Minibinder variants against formate dehydrogenase subunit delta

The target was formate dehydrogenase subunit delta from Gammaproteobacteria.

Target sequence: MSDQQITNLIKMIDQIIANNLHHGDDDQVTDVAAGHLQKFWARSMKQQVIAYANSEGAELSPLAQKTIAKLQAVS

Starting binder: MLEEKLKKIIEKVKKEDKPEILPEASKVLEDVSDELGISSGEDFELIGLAEYDLAILQNDKEAIKKQKKKLIKFMKKLLKRLEQ

This is the structural model for those sequences.
Amino acid sequence: MSDQQITNLIKMIDQIIANNLHHGDDDQVTDVAAGHLQKFWARSMKQQVIAYANSEGAELSPLAQKTIAKLQAVS
Amino acid sequence: MLEEKLKKIIEKVKKEDKPEILPEASKVLEDVSDELGISSGEDFELIGLAEYDLAILQNDKEAIKKQKKKLIKFMKKLLKRLEQ
């Protein structure tokens, strides 16, 4: 089910962010996380999280929202 | 040939846990799924690659072993279907 899949992808984004908190402030952390997604994630996975972030009622942490916005800007 | 590209990806994943192979693996798996008419929403295409990537990022040896096995099994199923 796509809802289950997108929930899992968002949880993974949160964990990618958590593994990169040491890079500094929110802008530095979200730059690194977005770069990771751009480099290593499949295009379809990136497109799905971008679509989710732009949907009504998306539930995202502030850092996840900023990360996905940066991913969208470079995609 | 998609068949040969998939075989190559399987061997690379078996040999080493380098995240640098994931962009190529993702591209090949998407092309294979298109060829076979498989929906991009299937769990193994999206979840397996992301789970393997996260396990590598976390340097979690047990998760890497688990997700590597799952990913290889999925890719071998796809290869078998291509050979039919």

Every structure and binding outcome here was predicted by computation, not measured.

Trial 1 made E30D in helix 2 of the starting binder, the first reference. The calculation strongly favored it. E30 had rested against target A42; the shorter aspartate kept that contact, added target R43 and hydrogen-bonded to its backbone, suggesting a better-placed carboxylate. Binder S26 also gained a hydrogen bond to the target F40 backbone, while binder Q58 lost one to target Q15. This variant became the reference.

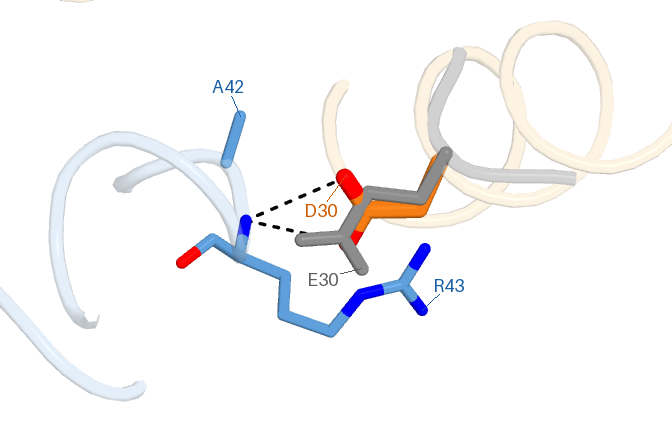
E30D with target A42 and R43, the old binder laid onto the new pose (old side chain gray, new orange, target blue). These views use one predicted model apiece and draw its polar contacts as dashes; a bond that most other predictions lack is treated as absent in the text.

Trial 2, D53G/L54P in helix 3, badly underperformed the reference in silico. D53 had engaged target H36 and F40, and L54 target M12 and Q15. No reliable bound arrangement emerged. Glycine and proline both tend to destabilize helices, so either substitution could have been responsible.

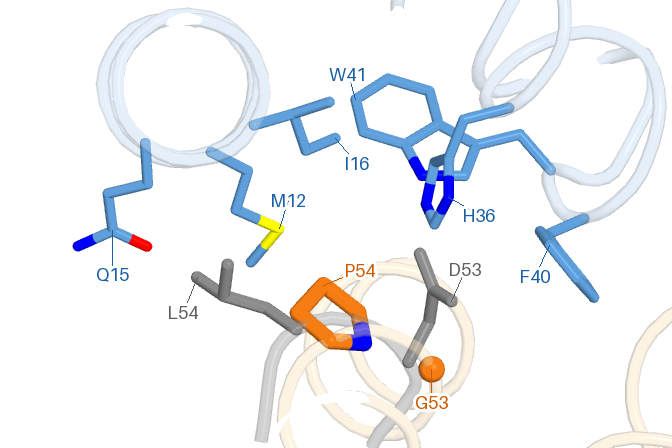
D53G/L54P with target M12, Q15, I16, H36, F40 and W41.

In trial 3, D34I in helix 2 was strongly disfavored by the calculation. Isoleucine cannot form the salt bridge that D34 made with target R43, and the binder's placement became uncertain. That charge pair probably helped anchor the helix.

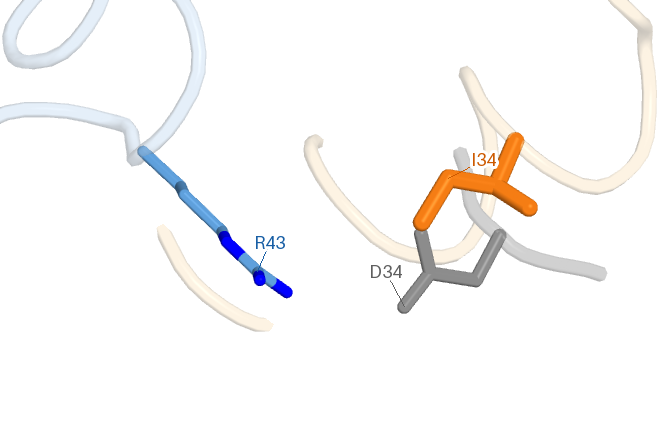
D34I with target R43.

Trial 4 introduced Q58S in helix 3 and underperformed in silico. Q58 had only grazed target Q15 and N19, whereas serine hydrogen-bonded to N19. The contacts did not explain the decline.

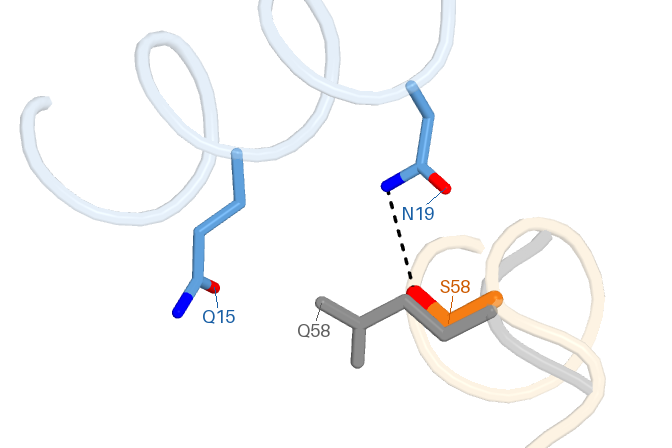
Q58S with target Q15 and N19.

Trial 5 combined P23E/F44Y and outperformed the reference in silico. In helix 2, E23 lay against target K39 and F40, as proline had. In helix 3, Y44 settled against target Q5, which phenylalanine had only brushed; the more polar ring may suit that amide. Binder S26 moved its hydrogen bond from the backbone of target F40 to that of K39, and binder P19 replaced L22 against target F40. Neither substitution was tested alone, and both joined E30D in the reference.

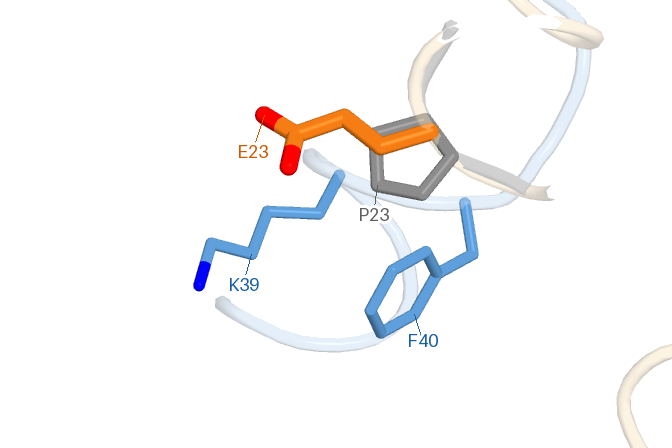
P23E with target K39 and F40.

Trial 6 placed D43F in the loop before helix 3, and the calculation strongly disfavored it. D43 had made marginal contact with target M45. Phenylalanine found no stable partner, and binder A50 lost contact with target M12. The aspartate may have mattered mainly for the loop's shape.

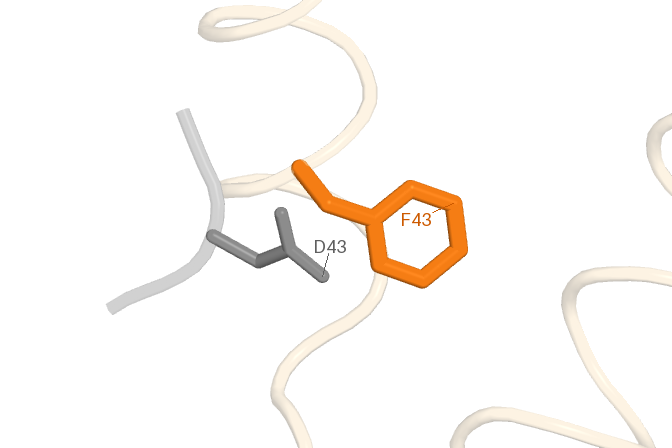
D43F, with the old binder laid onto the new pose.

D31E/L46N, in trial 7, underperformed by a wide margin in silico. Position 31 in helix 2 made no lasting target contact with either side chain. In helix 3, L46 had leaned on target A42, while asparagine only skimmed A42 and M45. Lost nonpolar packing was a plausible cause, though the substitutions were not separated.

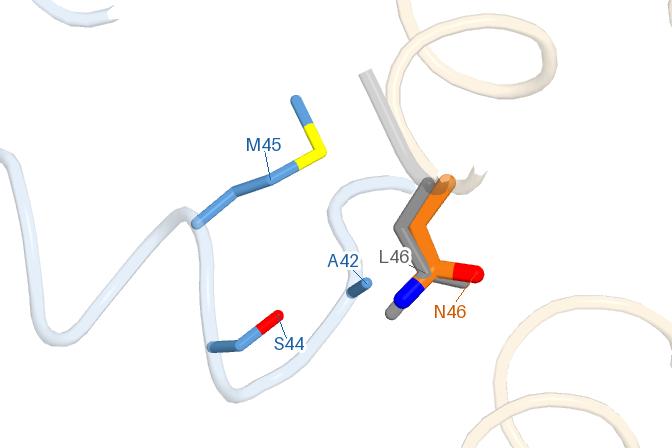
L46N with target A42, S44 and M45.

Trial 8, I47W/L54I in helix 3, was disfavored by the calculation. Tryptophan kept the contacts of I47 with target L9, M12 and M45, reached M1, Q5 and N8, and hydrogen-bonded to Q48. I54 added target I16, and binder D53 gained a hydrogen bond to target W41. The broader interface gave no predicted benefit, for reasons the contacts left unclear.

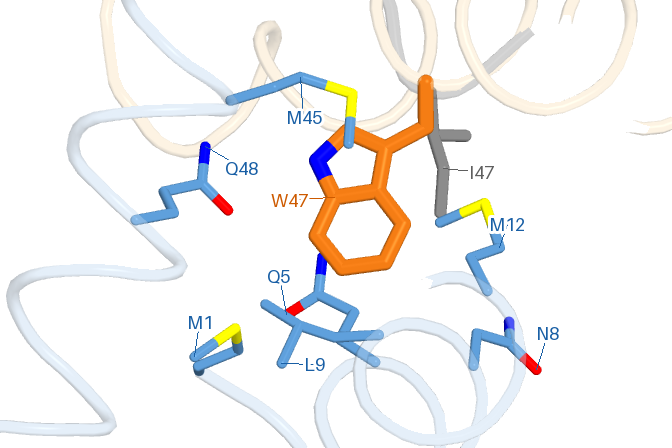
I47W with target M1, Q5, N8, L9, M12, M45 and Q48.

Trial 9 tested D53H in helix 3, which greatly underperformed in silico. Histidine retained the hydrogen bond and packing with target H36 and added contact with target F40. With the contacts preserved, the loss suggested that aspartate's charge or compact shape mattered beside H36.

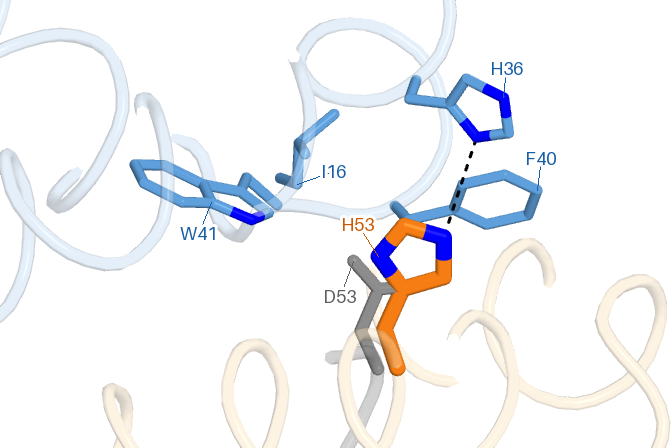
D53H with target I16, H36, F40 and W41.

For trial 10, E23I/D53W, the calculation was strongly unfavorable. The substitutions removed acidic side chains beside target K39 and H36, respectively, and the complex could not be modelled with confidence. This fitted a preference for aspartate at binder position 53, although E23I may have contributed.

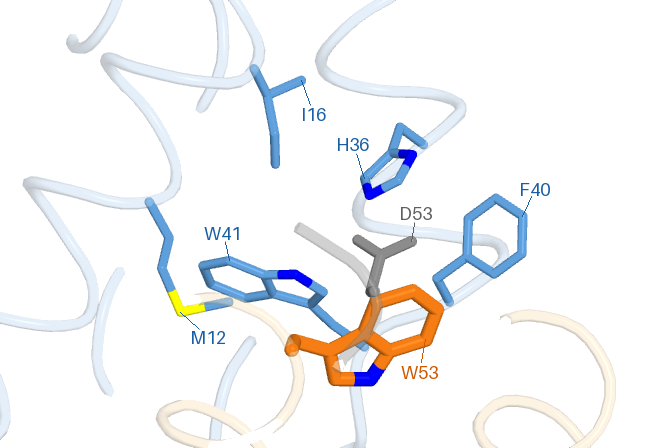
D53W with target M12, I16, H36, F40 and W41.

Trial 11 made D30S in helix 2 and underperformed in silico. Serine still touched target R43 and hydrogen-bonded to its backbone, and binder D31 gained a salt bridge to that arginine. Taken with trial 1, this suggested that position 30 benefited from being both short and negatively charged.

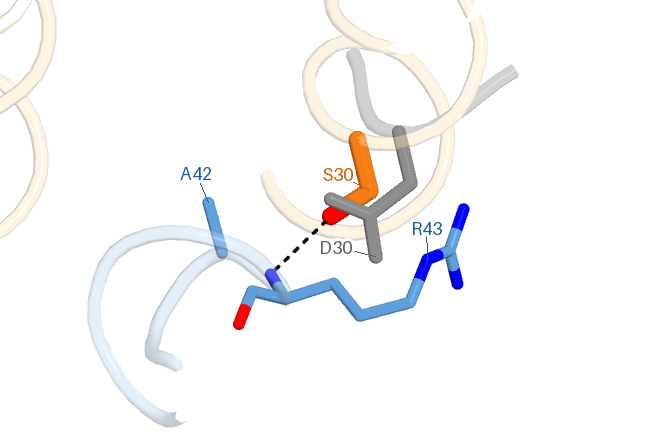
D30S with target A42 and R43.

Trial 12 paired P19F/A50W, which the calculation heavily disfavored. In helix 2, F19 kept target F40 and added H36. In helix 3, A50 had sat against target M12 and W41; tryptophan kept M12 but exchanged W41 for N8, L9 and M45. Binder I47 lost target L9 and M12, and binder S26 lost its hydrogen bond. The added bulk may have displaced these contacts, though neither substitution was isolated.

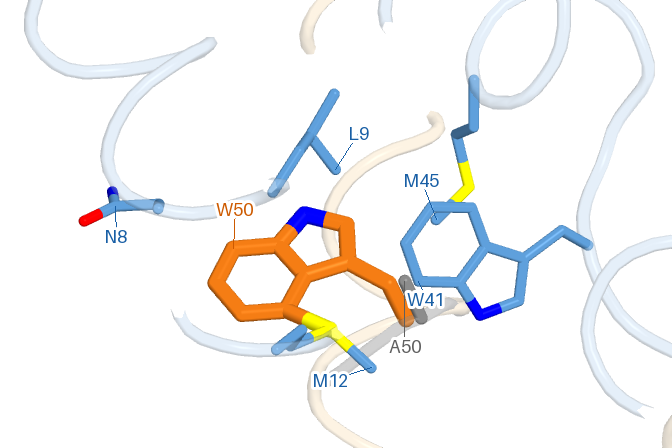
A50W with target N8, L9, M12, W41 and M45.

In trial 13, E51M in helix 3 fell far short of the reference in silico. Both side chains lay against target M12, so the contacts offered no explanation. Losing the negative charge was one possible cause.

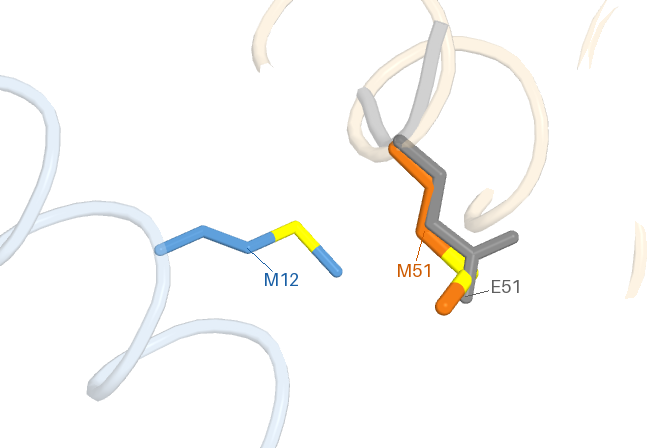
E51M with target M12.

Trial 14, S26E in helix 2, was disfavored by the calculation. Glutamate spread across target F40, W41 and A42 but gave up serine's hydrogen bond to the target K39 backbone. A hydroxyl can donate a hydrogen bond where a carboxylate cannot, which may have mattered here.

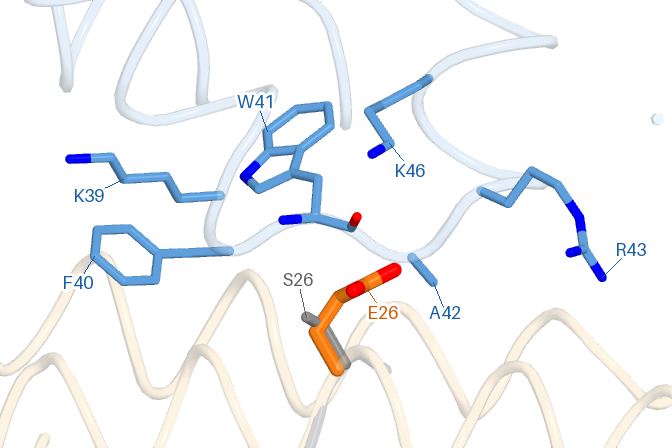
S26E with target K39, F40, W41, A42, R43 and K46.

Trial 15 introduced E23Y/L57T and severely underperformed in silico. E23 had touched target K39 and F40, and L57 in helix 3 had covered target I16 and N19. The variant had no dependable docking position. Threonine's shorter reach or the lost charge at position 23 could have contributed.

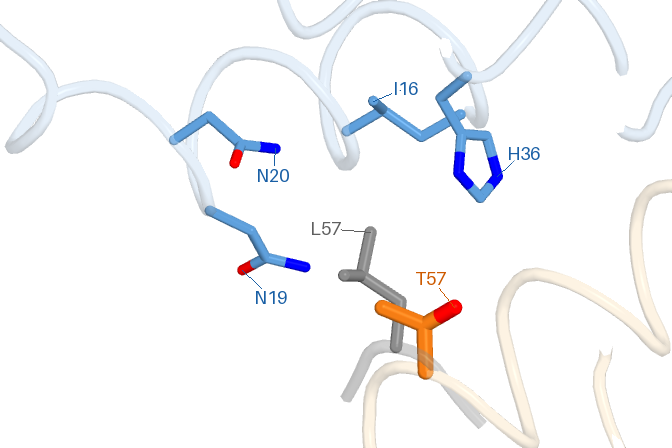
L57T with target I16, N19, N20 and H36.

With S26I in helix 2, trial 16 underperformed in silico. Like glutamate, isoleucine traded the hydrogen bond to the target K39 backbone for contact with target F40, W41 and A42. Binder I47 also lost target L9 and M12. Charged and nonpolar replacements thus both pointed to the value of a small hydroxyl side chain.

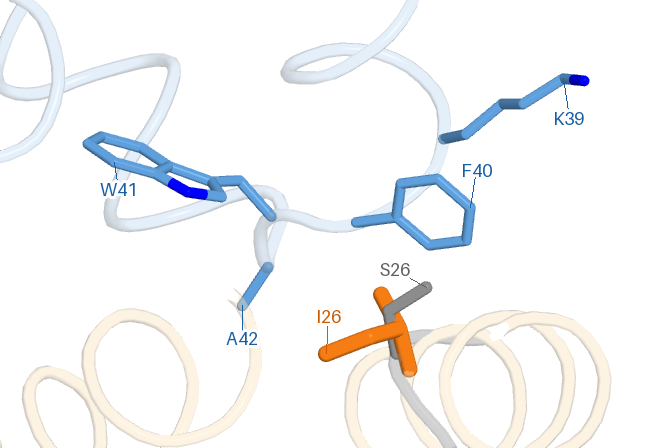
S26I with target K39, F40, W41 and A42.

Trial 17, P19I/I47F, was strongly disfavored by the calculation. I19 stayed against target F40, while F47 kept target L9 and gained Q5 but lost M12 and M45. Isoleucine at 47 may fit those methionines better than an aromatic ring, although here, as in trial 8, a second substitution clouded the comparison.

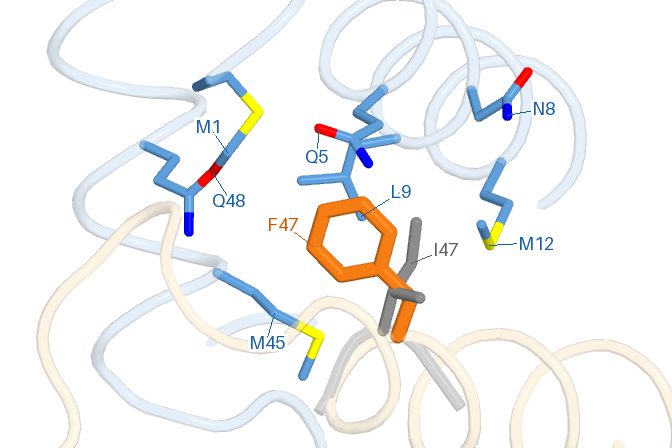
I47F with target M1, Q5, N8, L9, M12, M45 and Q48.

The best design of the series was the trial 5 variant, carrying P23E/E30D/F44Y. It far outperformed the start in silico, and its interface was predicted with confidence.

Final binder: MLEEKLKKIIEKVKKEDKPEILEEASKVLDDVSDELGISSGEDYELIGLAEYDLAILQNDKEAIKKQKKKLIKFMKKLLKRLEQ

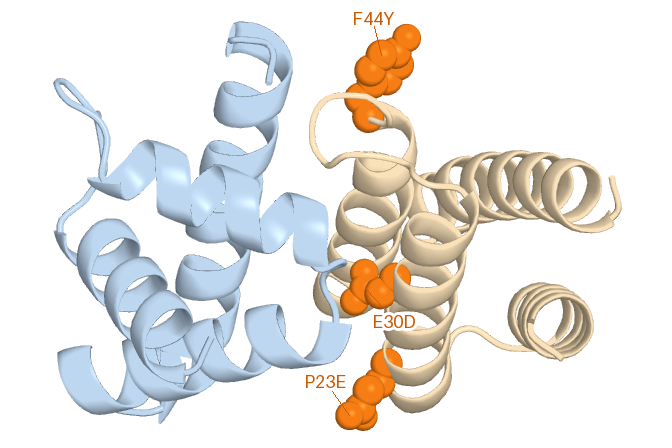
The final complex, with the target pale blue, the binder pale orange and side chains that differ from the start as orange spheres.

Against this target, the predictions favored short polar side chains along binder helix 2: serine at 26 for the target K39 backbone, aspartate at 30 for the target R43 backbone, and aspartate at 34 for that arginine's charge. Binder P19 and E23 covered target F40.

On binder helix 3, they favored a nonpolar face of modest bulk: L46 on target A42, I47 among target L9, M12 and M45, a small A50 against target M12 and W41, and L54 and L57 along target M12, Q15, I16 and N19. Around that face, the preferred binder residues were D53 beside target H36, E51, Q58 and the loop's D43. Binder Y44, against target Q5, was favored jointly with E23, and the evidence for the nonpolar positions also came from paired substitutions.

The predictions argued against removing the binder's acids at 30, 34, 43, 51 or 53, or enlarging position 26. Variants with aromatic rings at 47 or 50, or with glycine and proline within helix 3, were also disfavored. Extra contacts alone were a poor guide to predicted binding.